# A nanobody interface with a DnaJ-like protein

The target is a DnaJ-like protein from Pseudomonadota.

Target sequence: MERMHTHYDNLKVARDAPPEVIRAAYKSLAHKYHPDRNQSNPDAARIMSLINIAYEELSDPVKRKLHDEWIRGQEKLQHMHPPEDVTSRIIPTVSQRM

Starting nanobody, numbered sequentially: QVQLAETGGGLVQPGGARTLSCAASESIFRLLSMGWYRQAPGKPRELVAEIFSFGFINYGDSLKGRFTISRDNAANTVNLQMNNLAPEDTALYYCNAVRIEGDRILDYWGQGTQVTVSS

This is the structural model for those sequences.
């Protein structure tokens, strides 16, 4: 069974993880990818940005519910049009404004 | 192995529109993100747009509002709708896919499709 990459994958937690597990994973990964510890890894800042965004989305119950609904829609309906509500959000990159 | 294929390039008049399409294998399509970069002669490659598997979109700063990226899950494609094209948009447009592997980010690149905006 092939699954799409989600915010849960960025935090390395199961999709049914309780909030305290999500918070613990975020703390551990934020420490691991902190800029002071990763000066020799050019990808660490981008990974840290993805971790921060994943935590922002999964730590808020309303945003988490919307993300879970998005996943169900995308994996259930292979012929679906892209959901417009989420396509307006911009994810920062190392080379972008954030 | 080549796993990304761009189509839709060509010659277009100023003010015109064009849709680029990138076909991906199933395994590439579900990775972290897919997107478009472009490179004009003598300039560095720059982000045009990227769309993450979880629906978030990132546009290059100067391109906001004229270009729209979308995913077509049925076709395993990522499409770039380009409107109001100007000569400054002339470039080789590359499809890109991104995955995280351990502590690194790995990029997959297509061969590119040329978009030329004549005056």

All structures and binding outcomes described here are computational predictions, and none comes from an assay.

## CDR3 and CDR1

If Gly102 to Lys is engineered into the binder's CDR3, the target is predicted to find it an essentially unchanged partner. The glycine has no stable contact, and the lysine only grazes target Lys12, a like charge. The pose shifts, trading one set of peripheral contacts for another, and the starting sequence remains the baseline, the best design so far.

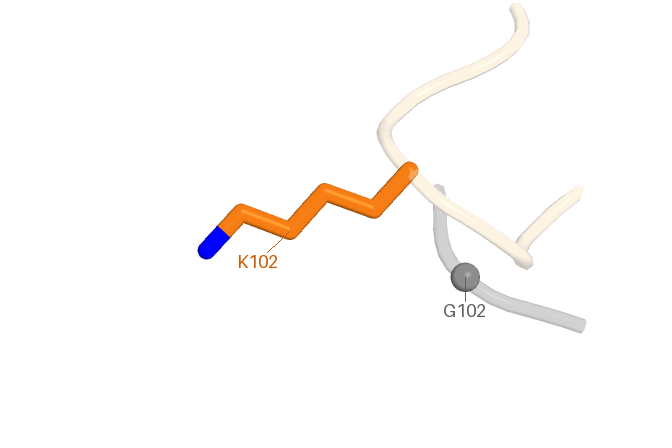
Gly102 to Lys, with no target residue near enough to draw; in the close-ups, old side chains are gray, new ones orange and target residues blue. Dashes in these pictures mark polar contacts in a single prediction; a bond that most other predictions lack is treated as absent in the text.

Arg30 to Asn, in CDR1, makes predicted binding stronger. The arginine rests against target Glu2, whereas the shorter asparagine only brushes Glu2, Arg3 and His5. In the shifted pose, binder Phe29 settles against target Glu2, Arg3 and Glu75, although binder Phe52 loosens from target Leu50. The benefit probably comes from how the loop sits. This design becomes the baseline.

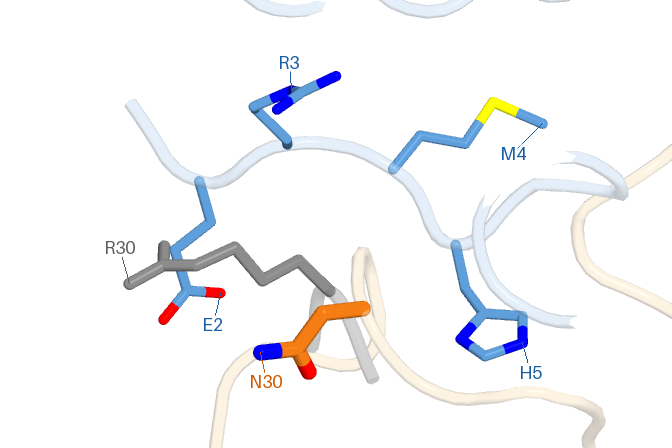
Arg30 to Asn beside target Glu2, Arg3, Met4 and His5.

## Side chains across the three loops

Here Phe29 to Leu and Leu31 to Ile in CDR1 are examined with Phe56 to Ile in CDR2. Predicted binding is greatly diminished, and no reliable pose emerges. In the baseline, Phe29 lies between the target's N-terminus and its helical Gln74, Glu75 and Gln78, Leu31 grazes target His5, and Phe56 covers target Ile53 and Glu57. Removing both rings may sacrifice too much surface, but no single substitution can be blamed.

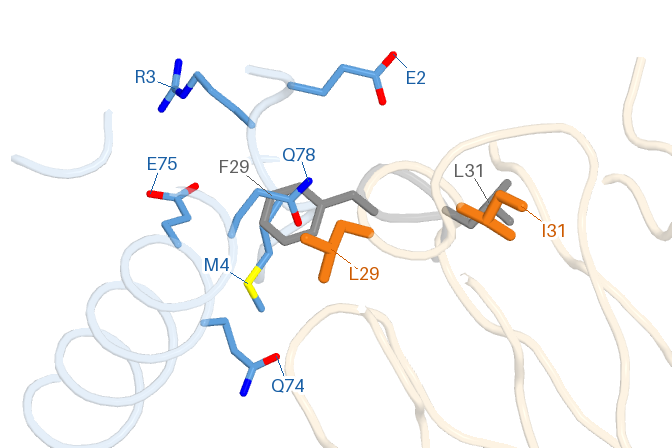
Phe29 to Leu and Leu31 to Ile, laid onto the earlier pose near target Glu2, Arg3, Met4, Gln74, Glu75 and Gln78.

If Phe54 to Gln and Phe56 to Tyr in CDR2 are introduced with Asp107 to Trp in CDR3, the target is expected to find the binder a far looser partner. The original residues supply packing on target His7, packing on Ile53 and Glu57, and a salt bridge to Arg46, respectively. The variant cannot be placed with confidence, so the cause stays unresolved and the baseline stands.

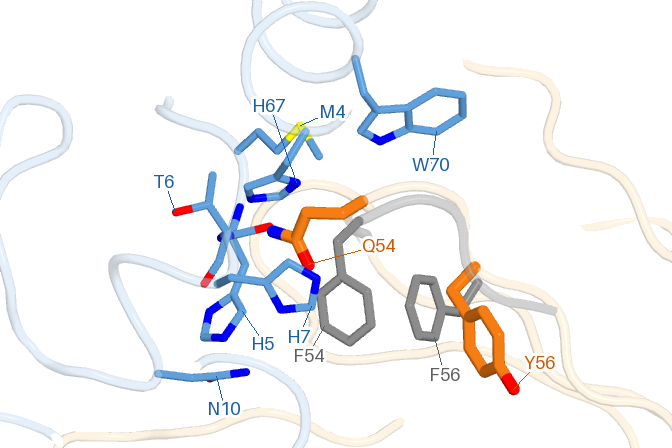
Phe54 to Gln and Phe56 to Tyr, laid onto the earlier pose near target His5, His7, Asn10 and Trp70.

Ser33 to Ala in CDR1, together with Glu101 to Asp in CDR3, makes computed binding stronger. Neither position touches the target steadily before or after, so the contacts do not explain the gain, though the pose does move. Both substitutions enter the baseline.

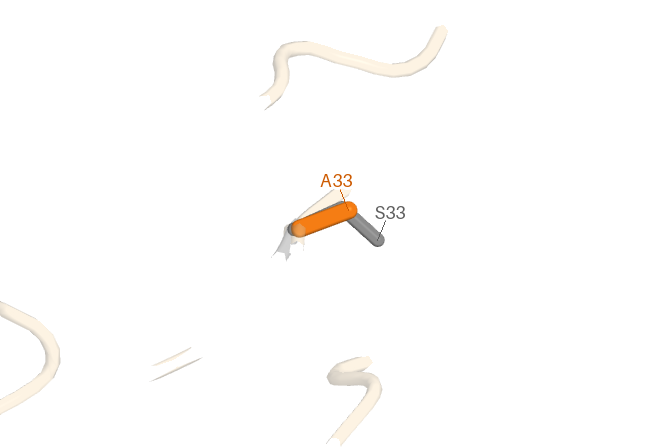
Ser33 to Ala, with the old binder laid onto the new pose and no target residue near enough to draw.

Here Phe56 to Leu and Tyr59 to Phe in CDR2 are examined with Arg104 to Ile in CDR3. Modelled binding is sharply diminished. Leu56 hardly reaches target Ile53, which the ring covered along with Glu57, and Ile104 cannot replace the arginine's salt bridge to target Asp43. Position 59 has no steady contact either way. The weakened packing and lost charge pair are both plausible causes, and the design is set aside.

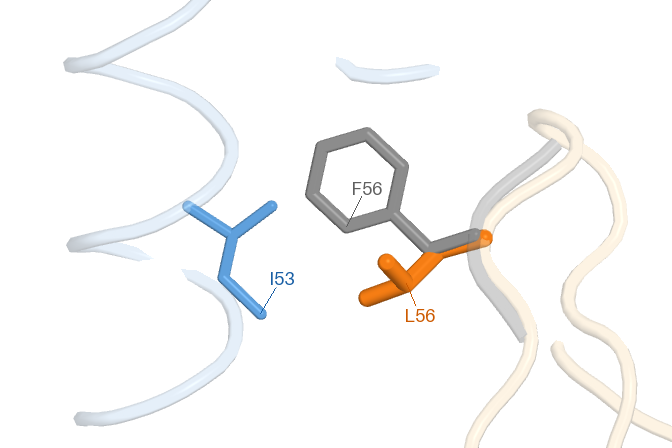
Phe56 to Leu beside target Ile53, with the old binder laid onto the new pose.

If Phe29 to Tyr in CDR1 and Phe52 to Tyr in CDR2 are built in, the target is predicted to find the binder a much looser partner. Tyr29 keeps only target Met4 and Gln78 of the old packing partners, while adding a backbone hydrogen bond with His5. Tyr52 presses on target Leu50, which Phe52 only skimmed. As the pose shifts, binder Leu32, Ser53 and Ile100 lose contacts with target His5, Trp70 and Leu50, respectively. The baseline is retained.

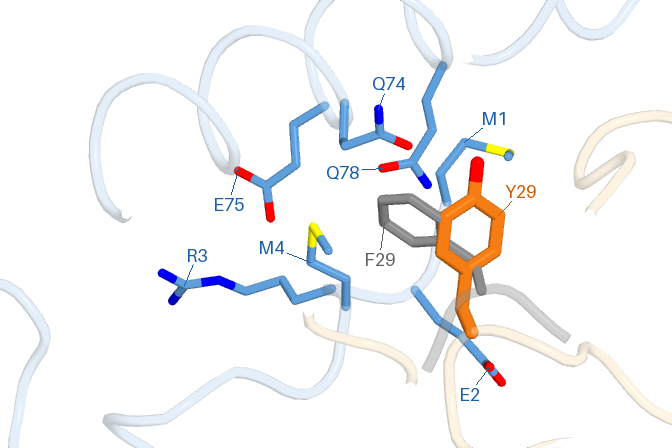
Phe29 to Tyr among target Met1 to Met4, Gln74, Glu75 and Gln78.

Phe29 to Tyr, combined with Phe56 to Arg in CDR2 and Val98 to Gln in CDR3, makes predicted binding stronger. Tyr29 packs against target Met4, Gln74 and Gln78 and hydrogen-bonds to the backbones of His5, Gln74 and Gln78. Arg56 preserves the packing on target Ile53 and adds a salt bridge to Glu57. Gln98 hydrogen-bonds to target Arg46, which the valine scarcely reached, and binder Glu50 replaces Asp107 as that arginine's salt-bridge partner.

All three substitutions join the baseline and share the credit. Since Tyr29 is accommodated here, suspicion for the preceding loss falls on Tyr52, whose hydroxyl may fit poorly beside the nonpolar target Leu50.

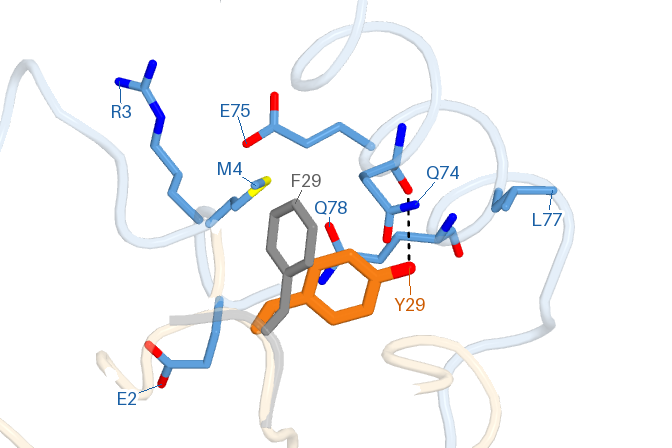
Phe29 to Tyr near target Met4, Gln74, Leu77 and Gln78, with the old binder laid onto the new pose.

## The target's N-terminal segment and neighbouring helices

Here Phe54 to Tyr in CDR2 and Asp107 to His in CDR3 are examined. Predicted binding is enhanced. Phe54 leans on target His7 alone, whereas Tyr54 also packs against His5, Thr6 and His67 and hydrogen-bonds to Asn10. A ring with a polar tip seems well suited to this histidine-rich patch. Position 107 has no steady contact before or after, making the tyrosine the likelier contributor, and both are carried forward.

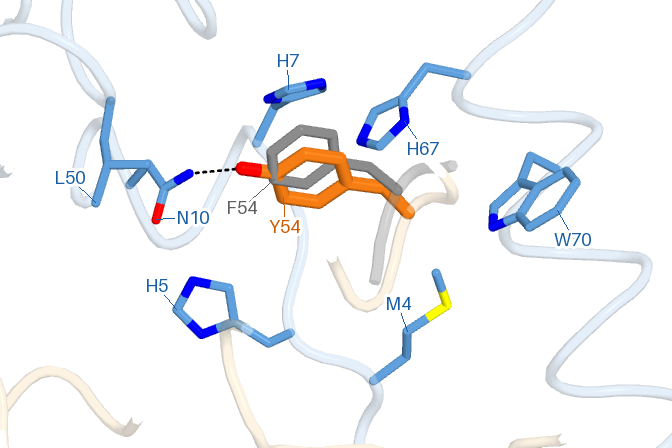
Phe54 to Tyr among target His5, His7, Asn10, His67 and Trp70.

If Tyr29 to Phe, Asn30 to Arg and Tyr54 to Phe are engineered into the binder, the target is expected to find it a looser partner. Phe29 gives up the tyrosine's hydrogen bonds and merely grazes target Gln78. Arg30 touches target Glu2 without the hydrogen bond that Asn30 makes in the baseline, and Phe54 retreats to target His7. These reversions, all discarded, support the value of the three newer residues as a group.

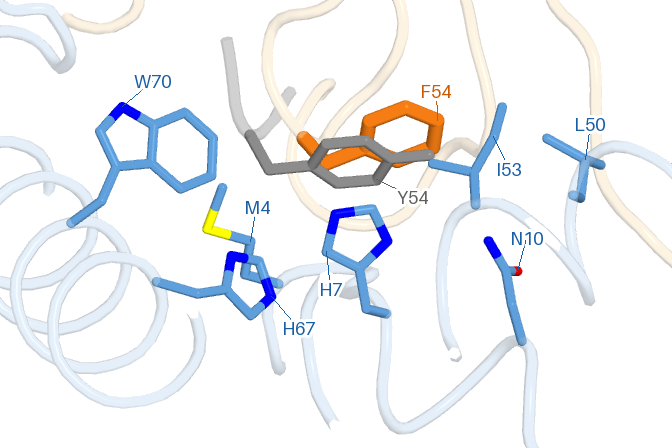
Tyr54 to Phe near target His7, Asn10, His67 and Trp70.

Tyr29 to Leu on its own makes no appreciable difference to predicted binding. Leucine loses the hydrogen bonds to the backbone of target Gln74 and Gln78, but keeps the one with His5 and packs against Met4, Trp70 and Gln74. Nonpolar packing apparently compensates, so an aromatic ring is not required here. The baseline keeps Tyr29.

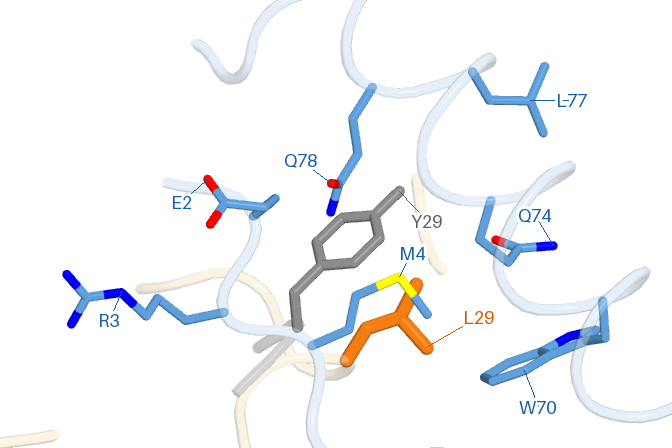
Tyr29 to Leu near target Met4, Trp70, Gln74 and Gln78.

Here Tyr29 to Phe is examined with Gln98 to Glu. Computed binding is diminished, and neither is kept. Glu98 turns the hydrogen bond with target Arg46 into a salt bridge, but Phe29 again has only a glancing contact with target Gln78, and binder Ser53 disengages from target Met4 and Trp70. Poor seating of Phe29 in this background may be responsible, although the glutamate could also carry a cost.

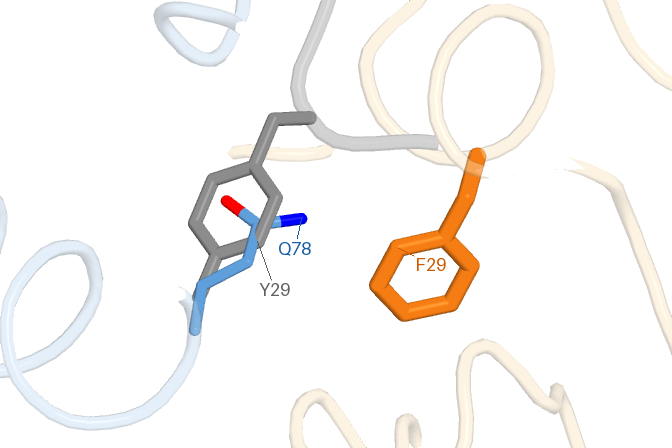
Tyr29 to Phe beside target Gln78, with the old binder laid onto the new pose.

## CDR2 and the contacts around it

If Tyr29 to Asp, Ser53 to Val in CDR2 and Asp103 to Tyr in CDR3 are introduced, the target is predicted to find the binder a far looser partner. Asp29 makes no lasting contact. Ser53 lies against target Met4 and His5 and hydrogen-bonds to His5 and Trp70, but Val53 ends up at target Ser28 and His31. Tyr103 exchanges the aspartate's bonds to target Lys32, Tyr33 and Asn41 for packing on Ala17. The binder has moved, probably because several anchors vanish together, and the baseline stands.

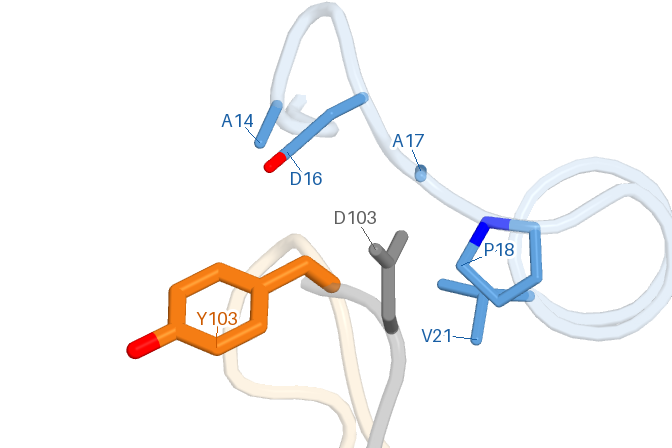
Asp103 to Tyr near target Ala14, Asp16, Ala17, Pro18 and Val21, with the old binder laid onto the new pose.

Ala33 to Arg with Ser53 to Trp makes predicted binding much weaker and leaves no trustworthy pose. Ala33 sits at the edge of contact with target Arg46, so an arginine there could bring repulsion as well as bulk. Tryptophan may crowd the space that Ser53 occupies against target Met4 and His5. Neither is adopted.

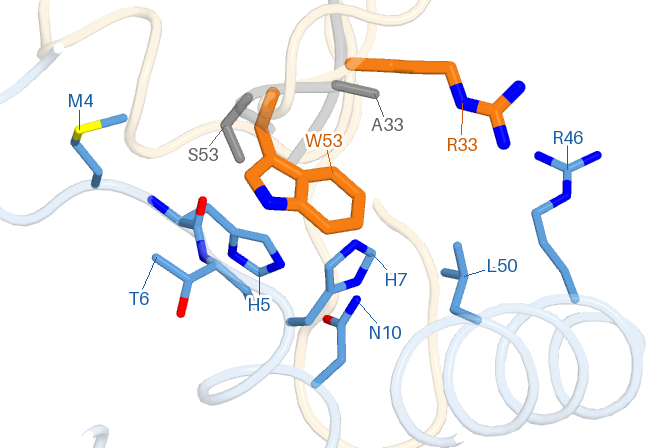
Ser53 to Trp and Ala33 to Arg near target Met4, His5, His7, Arg46 and Leu50.

Here Leu32 to Glu in CDR1, Ser53 to Phe and Ile105 to Tyr in CDR3 are examined. Modelled binding is diminished. Glu32 replaces packing on target His5 with hydrogen bonds to His5 and Asn10, but puts a charge against Leu50. Phe53 packs broadly without the serine's hydrogen bonds, and Tyr105 holds target Asp43 and Arg46 while swapping Ile47 for Leu50. The new contacts may not repay the buried charge and lost bonds, and the baseline is unchanged.

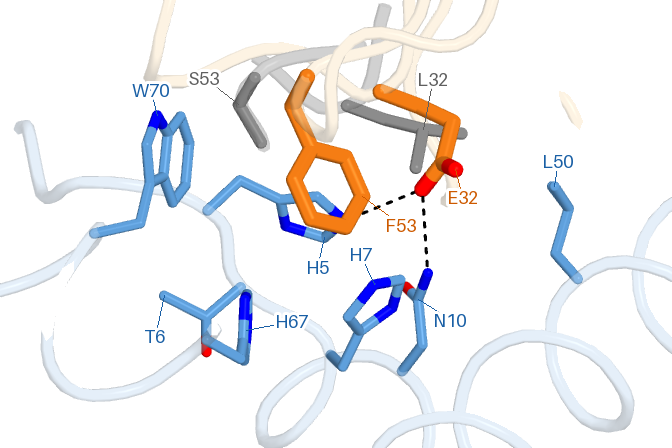
Ser53 to Phe and Leu32 to Glu near target His5, His7, Asn10, Leu50 and Trp70.

If Tyr54 to Glu and Asp103 to Asn are built in, the target is expected to find the binder about as tight a partner as before. Glu54 packs on target His7 and Trp70 without the hydrogen bond to Asn10. Asn103 loses the salt bridge to target Lys32 but still meets Tyr33 and Asn41. Neither lost bond appears indispensable, although new contacts in the shifted pose, including binder Ser27 with target Gln78, may compensate. The baseline is retained.

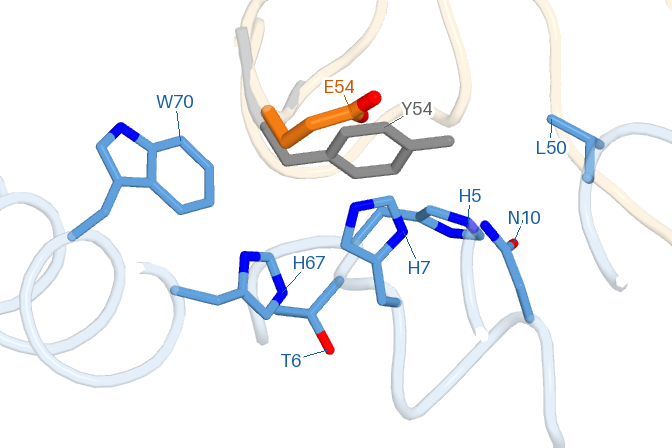
Tyr54 to Glu near target His7, Asn10, His67 and Trp70.

Gly55 to Leu, in CDR2, leaves predicted binding about the same. Leucine packs against target Trp70, which the glycine only brushed, but binder Tyr29 loses its hydrogen bonds to the backbone of target Gln74 and Gln78. Gain and loss may cancel, and Gly55 stays.

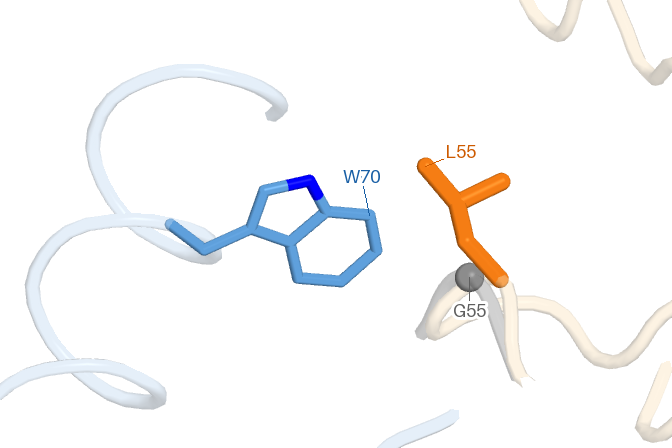
Gly55 to Leu beside target Trp70.

## The interface as a whole

The best design carries Phe29 to Tyr, Arg30 to Asn, Ser33 to Ala, Phe54 to Tyr, Phe56 to Arg, Val98 to Gln, Glu101 to Asp and Asp107 to His. It is predicted to bind far better than the starting nanobody, with a confidently modelled interface.

Final sequence: QVQLAETGGGLVQPGGARTLSCAASESIYNLLAMGWYRQAPGKPRELVAEIFSYGRINYGDSLKGRFTISRDNAANTVNLQMNNLAPEDTALYYCNAQRIDGDRILHYWGQGTQVTVSS

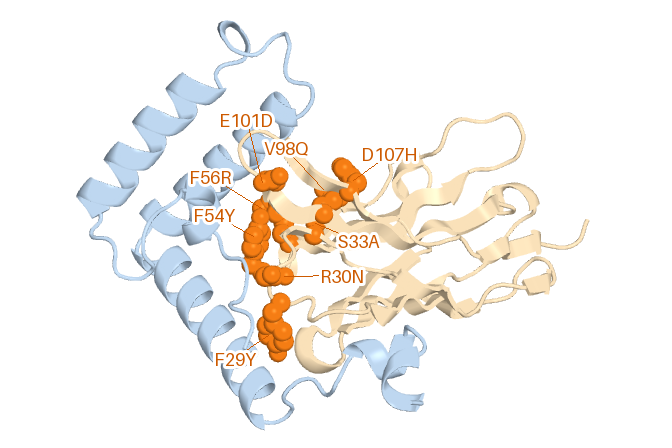
The final complex, with the target pale blue, the binder pale orange and side chains that differ from the start as orange spheres.

At the target's N-terminus, the predictions favor Tyr or Leu at binder position 29 against Met4 and Gln74, Asn30 beside Glu2, and a small, hydrogen-bonding Ser53 at His5. Tyr54 suits the patch around target His7, though glutamate is tolerated there alongside Asn103.

On the helical face, the favored design covers target Leu50 with binder Leu32, Phe52 and Ile100, and target Ile53 with the long side chain of Arg56. Binder Glu50 and Gln98 engage target Arg46, Arg104 pairs with target Asp43, and Ile105 packs against target Asp43, Arg46 and Ile47. Asp or Asn at binder position 103 holds target Tyr33 and Asn41.

The predictions argue against larger residues at binder position 53, shorter aliphatic ones at 56, Asp at 29, Arg at 33, loss of the charge at 104, and new polar groups against target Leu50. Each of these cautions comes from designs with several substitutions, so each remains an inference.